# Reading an antibody interface with an Acinetobacter ABM domain protein

The target, an ABM domain-containing protein from Acinetobacter: MVKLSGQLICESEQELNIVIKCLPEHIKLTRQEQGCVSFEVKQSQNPLIWDVHEVFENRQSFENHQRRISGSVWGIKTQHIQRLYEITLD

The starting antibody Fv: VH: QVQLVQSGAEVKKPGASVKVSCKASGYKSNYGELNWMRQAPGQGLEWMGWIMIFFGIPTYADKFQGRVTFTLDTSISTAYMELSRLRSDDTAVYYCARPYGSPDDDNFKVIWGQGTLVTVSS VL: DVVMTQSPLSLPVTLGQPASISCRSSQSYVYSDGNNLLHWYLQKPGQSPQLLIYEVSNRASGVPDRFSGSGSGTDFTLKISRVEAEDVGVYYCMQIVGDKATFGQGTKLEIK

Predicted complex (target, then binder):
């Protein structure tokens, strides 16, 4: 199992609006990926901060997910937004 | 300001390897993609691949698969491109490039390094 | 593999006249928002490339409004409404399809 948890940190309302606009399709596509066990991105009590929890079956599934992101609308539109992520292997 | 600064020119013999560095400064985000391109003398731009900044996960153009390796040293904000088994047609200027800003605002651009000339000659 | 084909490869233009550069992709790729990751770069003599147009029609930071991009599917066009001396250089289209990118061969714009 590859587990990712942490935060996506918006620094402005413009960045927040990008996340709100792009996230629904990103969640849909991620949950359809082979090896995606769970994928949750939820707005915290601070509206600029998003709590991220992801679980993938193995390292290959996680890397395939990251490669799909790089050419995606989500990846392109949010690439400037700060991440604070921690990865654990089970 | 935001910039990418590459290592200096190199002269190599066929069969050797070369490792080009690309140091980033002025970026606020620890996420994104860093692209590698090359341009042979008098020729067009050729995409070699990219590396995901945070996770260090590379994607290589099919032409370079098996000869090129992208790596990161995040402690010094530096990416590396290593090309092995060099031949004379690998003579080119090598570039790194990384997006800056948001596609949805007025500040979006792509920052390019100054280029690194690699000459492969016997 | 995606192939990007530019036309013309050499483009001499009189100052103040319009210019048009065509780019054709071997693959149509449209993202979920209906857009295409088709970009245009300019490489001025002795310089690194610079982004002009991203996602078909959006001007990058600092790019004058005389530059415009259009197109869909596999056919894309860069237009310069009035060519200025500073516009000299090589223009490249580039498309991202999935996790890979491909450049066109370039179009050299010169003042005649």
């Amino acid at each position: 199992m590859v587990k990712l948890s942490g935060q996506l940190i918006c620094e402005s309302e413009q960045e927040l609006n990008i996340v709100i606009k792009c996230l629904p399709e990103h969640i849909k596509l991620t949950r359809q990926e082979q090896g995606c066990v769970s994928f949750e991105v939820k707005q915290s009590q601070n509206p600029l901060i998003w709590d991220v929890h992801e679980v993938f079956e193995n390292r290959q599934s996680f890397e395939n997910h990251q490669r799909r992101i790089s050419g995606s609308v989500w990846g392109i539109k949010t690439q400037h937004i700060q991440r604070l992520y921690e990865i654990t292997l089970d | 300001q935001v910039q990418l600064v590459q290592s200096g020119a190199e002269v190599k013999k066929p069969g050797a390897s070369v490792k080009v560095s690309c140091k980033a400064s002025g970026y606020k985000s620890n996420y994104g993609e860093l692209n590698w391109m090359r341009q042979a003398p008098g020729q067009g731009l050729e995409w070699m691949g990219w590396i995901m900044i945070f996770f260090g996960i590379p994607t290589y153009a099919d032409k370079f698969q098996g000869r090129v390796t992208f790596t990161l040293d995040t402690s010094i904000s530096t990416a590396y491109m290593e090309l092995s088994r060099l031949r004379s047609d690998d003579t080119a200027v090598y570039y790194c490039a990384r997006p800056y800003g948001s596609p949805d605002d007025d500040n979006f651009k792509v920052i390019w390094g100054q280029g690194t000339l690699v000459t492969v000659s016997s | 593999d995606v192939v990007m084909t530019q036309s013309p490869l050499s483009l001499p233009v009189t100052l103040g006249q319009p210019a048009s550069i065509s780019c054709r992709s071997s693959q149509s790729y449209v993202y979920s928002d209906g857009n295409n990751l088709l970009h245009w770069y300019l490489q001025k003599p002795g310089q690194s490339p610079q982004l002009l147009i991203y996602e078909v029609s959006n001007r990058a930071s600092g790019v004058p409004d005389r530059f415009s991009g259009s197109g869909s599917g596999t056919d894309f066009t860069l237009k310069i409404s009035r060519v200025e001396a500073e516009d000299v250089g090589v223009y490249y289209c580039m498309q991202i399809v999935g996790d890979k990118a491909t450049f066109g061969q370039g179009t050299k714009l010169e003042i005649k």

The site spans a helical surface from Phe62 to Lys77, a loop carrying Gln79 and His80, and strand residues including Arg83, Tyr85 and Ile87. Antibody residues are always marked VH or VL, and unmarked residues belong to the target. Numbering is sequential along each chain.

All structures and outcomes are computed rather than measured, with binding changes reflecting how a structure prediction model scores each interface. Every design is built on and compared with the best so far, called the reference, which is initially the starting Fv.

## VH D104M and VH F108Y

In CDR-H3, VH Asp104 touches Ile18 and forms a salt bridge with Lys77, while VH Phe108 grazes Gln79. What happens with methionine and tyrosine in their places?

The design scores below the reference. Methionine contacts Ile18, Lys21 and Lys77 but cannot form the salt bridge, a plausible cost. The tyrosine still only grazes Gln79.

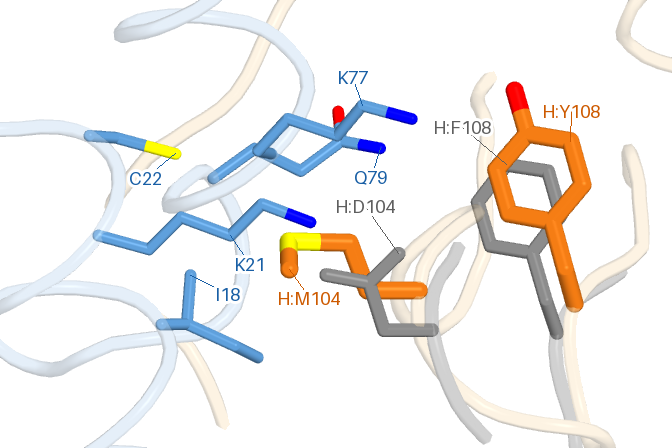
VH D104M and VH F108Y near Ile18, Lys21, Lys77 and Gln79, with old side chains gray, new ones orange and target residues blue. Dashes in these pictures mark polar contacts in a single prediction; a bond that most other predictions lack is treated as absent in the text.

## VH F55I and VH S102R

VH Phe55 in CDR-H2 nestles among Leu4, Phe62, Gln66, Tyr85 and Ile87, and VH Ser102 in CDR-H3 meets His80. How do isoleucine and arginine fare?

The predicted effect is strongly negative, and no reliable pose emerges. Isoleucine may underfill the largely hydrophobic patch, or arginine may crowd His80.

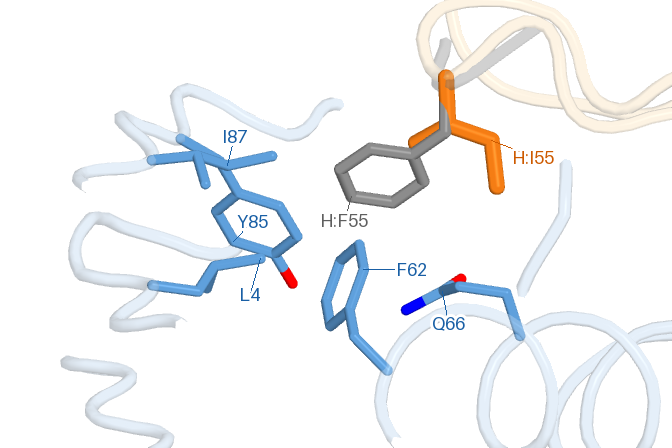
VH F55I laid onto the reference pose, with Leu4, Phe62, Tyr85 and Ile87.

## VH Y31V and VH I57Y

VH Tyr31 in CDR-H1 rests against Gln79 and Arg83, and VH Ile57 in CDR-H2 against Phe62, Glu63, Gln66 and Arg67. What if the first loses a ring and the second gains one?

This design scores far below the reference and cannot be placed confidently. Valine might leave a gap, or tyrosine might be too bulky.

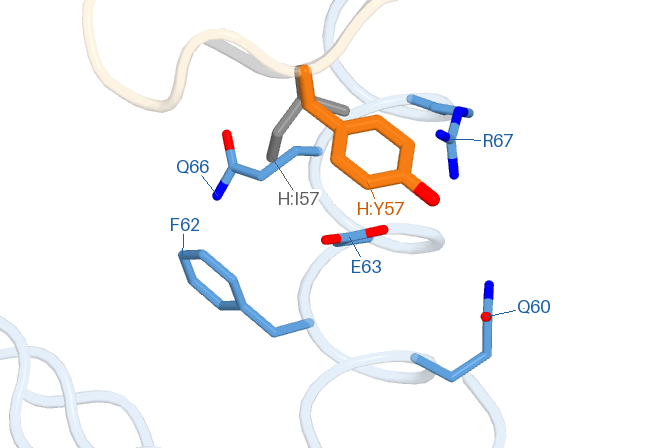
VH I57Y laid onto the reference pose, with Phe62, Glu63, Gln66 and Arg67.

## VH S102D and VL D33T

VH Ser102 touches His80, while VL Asp33 in CDR-L1 brushes Val73 and Lys77. What comes of adding a negative charge at the first and removing one at the second?

Predicted binding is much worse. With the pose uncertain, contacts offer no explanation, though the new aspartate could be repelled by nearby VH Asp104.

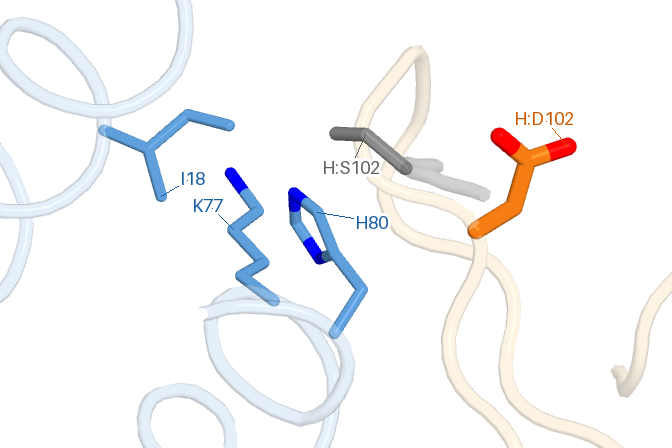
VH S102D with Ile18, Lys77 and His80.

## VH F55M and VL E55D

VH Phe55 covers the patch around Phe62, and VL Glu55 in CDR-L2 forms a salt bridge with Lys77. How do methionine and aspartate compare?

They score far below the reference, without a dependable pose. Both keep the general chemistry, suggesting that the ring's shape or the acid's reach matters.

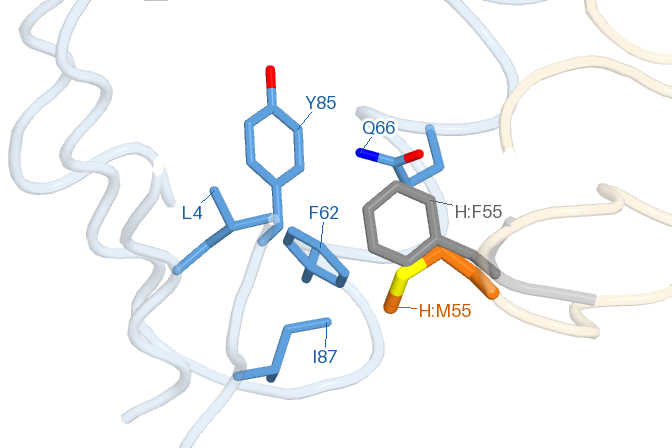
VH F55M with Leu4, Phe62, Gln66, Tyr85 and Ile87.

## VH S29T and VH F108G

VH Ser29 in CDR-H1 touches His80 and hydrogen-bonds to the backbone of Gln79 and Ile81. VH Phe108 scarcely reaches Gln79. What do threonine and glycine do here?

The predicted effect is large and negative, leaving the pose unresolved. Threonine's extra methyl may disturb the hydrogen bonds, or glycine may loosen CDR-H3.

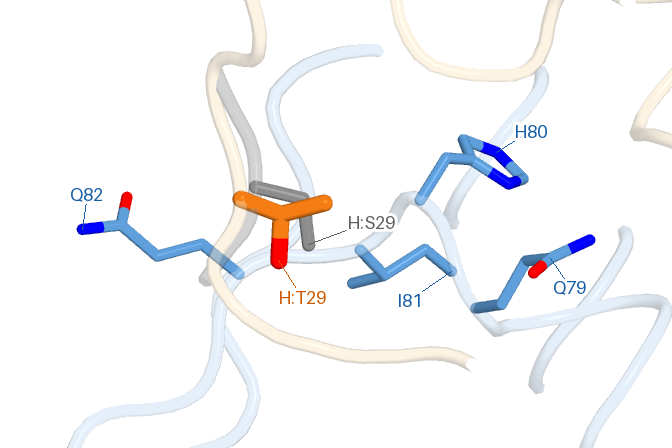
VH S29T with Gln79, His80, Ile81 and Gln82.

## VH Y31Q and VH P103D

VH Tyr31 leans on Gln79 and Arg83, and VH Pro103 in CDR-H3 on Ile76 and Lys77. What if glutamine and aspartate replace these rings?

The design is predicted to bind far worse, and its placement is uncertain. Losing aromatic packing or proline's rigidity could be responsible.

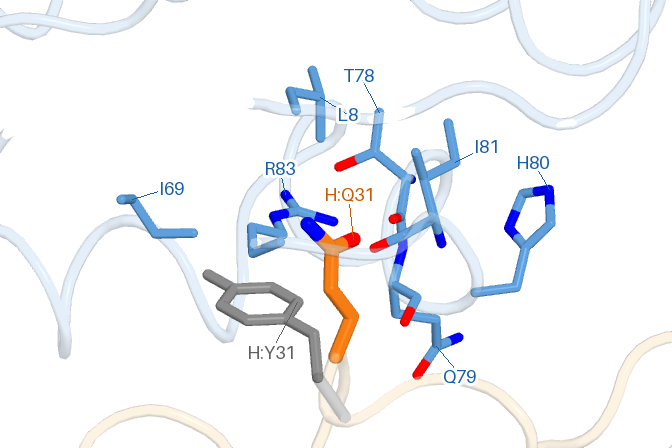
VH Y31Q laid onto the reference pose, with Gln79, His80 and Arg83.

## VH S29L and VH W50T

VH Ser29 bonds to the target's loop backbone, while VH Trp50 in CDR-H2 lies against Ser70. How does enlarging one and shrinking the other turn out?

The pair scores far below the reference, with no trustworthy pose. Leucine lacks serine's hydroxyl and threonine lacks tryptophan's broad surface, so either could be the cause.

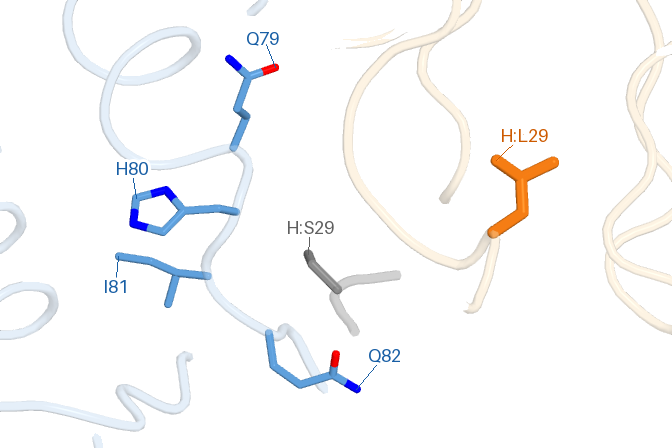
VH S29L laid onto the reference pose, with Gln79, His80 and Ile81.

## VH F54I and VL N35Y

VH Phe54 in CDR-H2 contacts Tyr85, whereas VL Asn35 in CDR-L1 has no consistent target partner. What do isoleucine and tyrosine change?

This design is predicted to bind better and becomes the reference. VH Ile54 touches Arg83 and Tyr85, and VL Tyr35 reaches Val73 and Lys77. Gln79 trades contact with VH Pro99 for a hydrogen bond to the VH Gly101 backbone. The added packing probably helps, though neither mutation is tested alone.

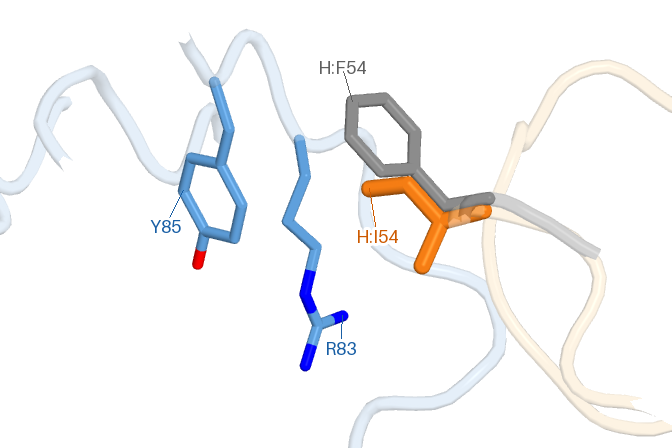
VH F54I with Arg83 and Tyr85.

## VH K28R and VL I96R

VH Lys28 in CDR-H1 skims Gln82, and VL Ile96 in CDR-L3 skims Gly71 and Ile76. What does arginine do at both positions?

The design scores about level with the reference, which stays. VH Arg28 forms a salt bridge with Glu11, and VL Arg96 hydrogen-bonds to the Ser70 backbone. However, VH Ile54 loses Arg83 and Tyr85, perhaps offsetting those gains.

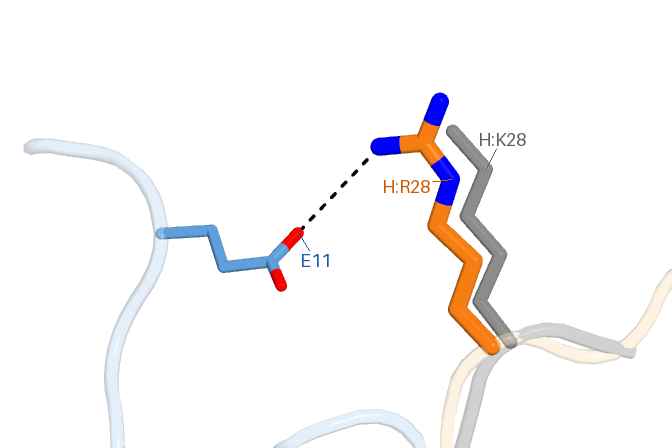
VH K28R with Glu11.

## VH K28N and VL G98E

VH Lys28 lightly touches Gln82, as VL Gly98 in CDR-L3 does Gly71. Do asparagine and glutamate make a difference?

Predicted binding is essentially unchanged, and neither is kept. Both new residues remain marginal to the interface, which may explain why, although VH Ser29 loses its bond to Ile81.

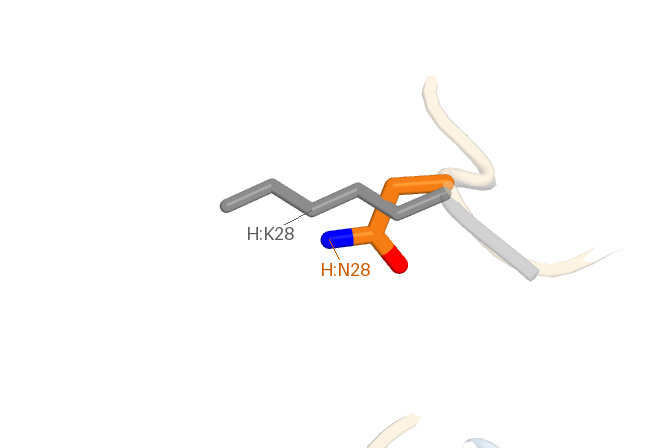
VH K28N, with no target residue close enough to draw.

## VH F55Y and VL Y35S

In this reference, VH Phe55 contacts Leu4, Phe62, Gln66 and Ile87, and VL Tyr35 covers Val73 and Lys77. What if one gains a hydroxyl and the other shrinks to serine?

The predicted effect is negative. VH Tyr55 keeps those neighbors and adds Tyr85, but VL Ser35 only brushes Val73. Lost VL packing seems the likelier cause, though the added hydroxyl may also cost something.

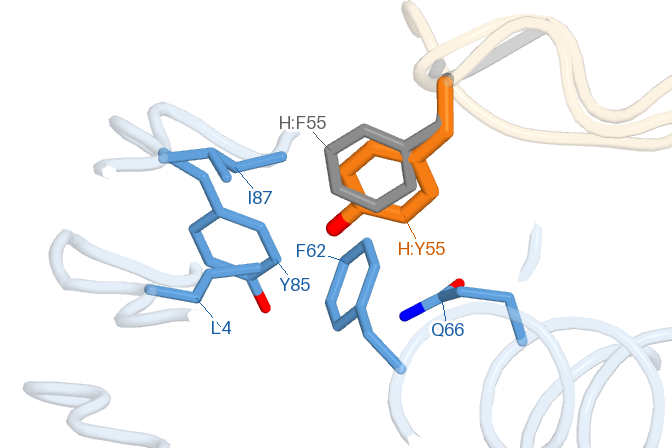
VH F55Y with Leu4, Phe62, Gln66, Tyr85 and Ile87.

## VH S29L and VH N30E

VH Ser29 bonds to the Gln79 and Ile81 backbone. VH Asn30 bonds to the Arg83 backbone and, through its own backbone, to Gln82. How do leucine and glutamate fare?

They score far below the reference and yield no convincing pose. Longer side chains probably disrupt this close network of hydrogen bonds.

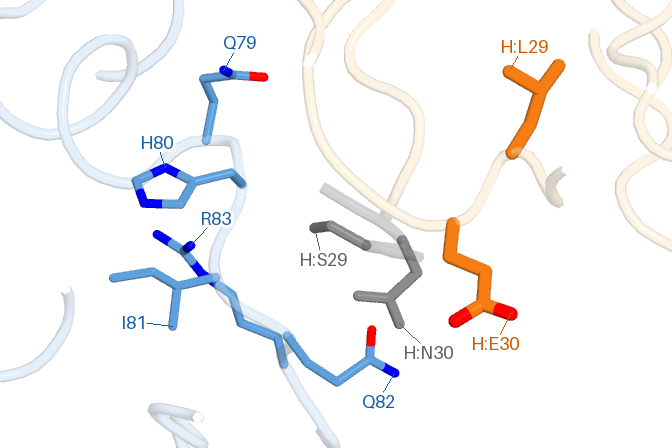
VH S29L and VH N30E laid onto the reference pose, with Gln79 through Arg83.

## VH T59H and VL D99E

VH Thr59 in CDR-H2 and VL Asp99 in CDR-L3 both just reach Arg67. What happens when both grow?

The design is predicted to bind worse. VL Glu99 now lies against Arg67, while VH His59 hardly touches it. These contacts do not explain the decline.

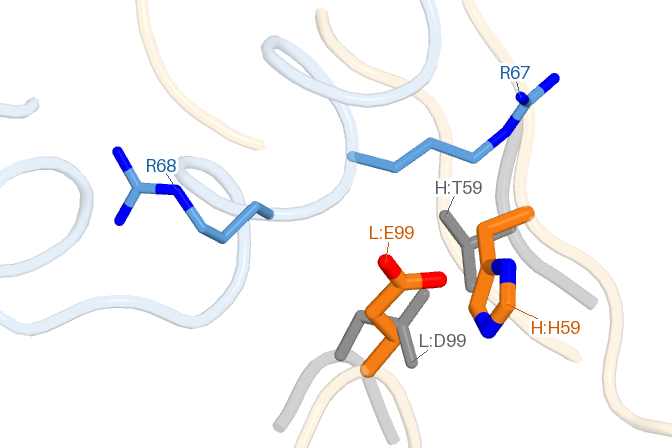
VH T59H and VL D99E with Arg67 and Arg68.

## VH P58T and VL I96R

The backbone of VH Pro58 in CDR-H2 hydrogen-bonds to Arg67, and VL Ile96 grazes Gly71 and Ile76. What follows from threonine and arginine together?

The design scores above the reference and replaces it. VH Thr58 keeps the backbone bond, VL Arg96 packs against and hydrogen-bonds to Ser70, and VL Asp99 gains a salt bridge with Arg67. This polar network may explain the gain. Since VL I96R earlier appears in a level result, its companion mutation seems to matter.

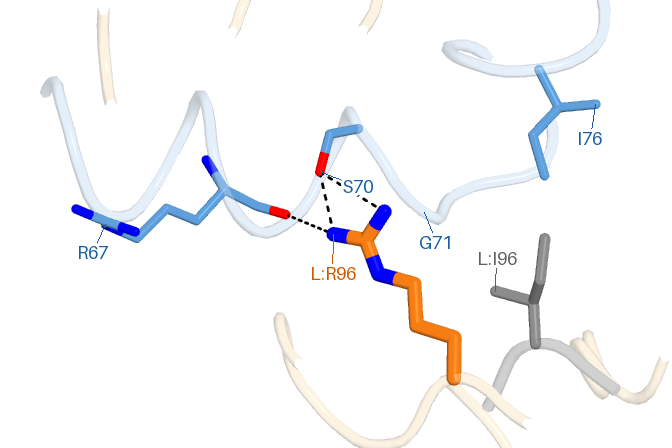
VL I96R with Arg67, Ser70, Gly71 and Ile76.

## VH K28R and VH E33N

In CDR-H1, VH Lys28 now forms a salt bridge with Glu11, while VH Glu33 touches and hydrogen-bonds to Ser70. How do arginine and asparagine compare?

The predicted effect is positive, and both are kept. VH Arg28 bridges to Glu11 and Glu15 and hydrogen-bonds to the His80 backbone, while VH Asn33 only grazes Ser70. Arginine's wider network may outweigh the contacts lost at Ser70 and Ile76. Yet VH K28R also figures in that level result, so VH E33N or the changed background may contribute.

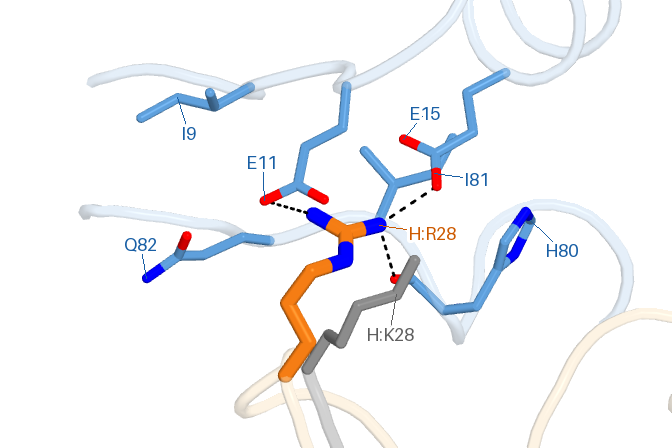
VH K28R with Glu11, Glu15, His80 and Gln82.

## The resulting Fv

The best design carries VH K28R, E33N, F54I and P58T with VL N35Y and I96R. It scores far above the starting Fv, with a confidently predicted interface.

Its sequence: VH: QVQLVQSGAEVKKPGASVKVSCKASGYRSNYGNLNWMRQAPGQGLEWMGWIMIIFGITTYADKFQGRVTFTLDTSISTAYMELSRLRSDDTAVYYCARPYGSPDDDNFKVIWGQGTLVTVSS VL: DVVMTQSPLSLPVTLGQPASISCRSSQSYVYSDGYNLLHWYLQKPGQSPQLLIYEVSNRASGVPDRFSGSGSGTDFTLKISRVEAEDVGVYYCMQRVGDKATFGQGTKLEIK

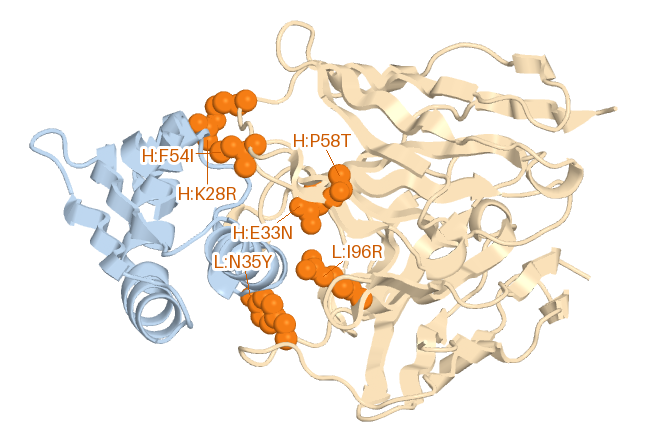
The whole complex, with the target pale blue, the Fv pale orange and side chains that differ from the start as orange spheres.

## What this target wants from a binder

Because all mutations come in pairs, lessons about single positions are inferences. Along Gln79 to Arg83, the predictions favor short hydrogen-bonding side chains at VH Ser29 and VH Asn30, beside aromatic VH Tyr31. Around Phe62 and Tyr85, they favor a ring at VH Phe55, flanked by hydrophobic VH Ile54 and VH Ile57.

From Val73 to Lys77, they favor packing by VL Tyr35 and VH Pro103, with acidic VH Asp104 facing Lys77 and small VH Ser102 beside His80. Charged residues complete the modelled interface: VH Arg28 at Glu11 and Glu15, VL Arg96 at Ser70, and VL Asp99 at Arg67.

The predictions argue against enlarging VH Ser29 or VH Ser102, removing the rings of VH Tyr31, VH Phe55 or VL Tyr35, and giving up the charge of VH Asp104.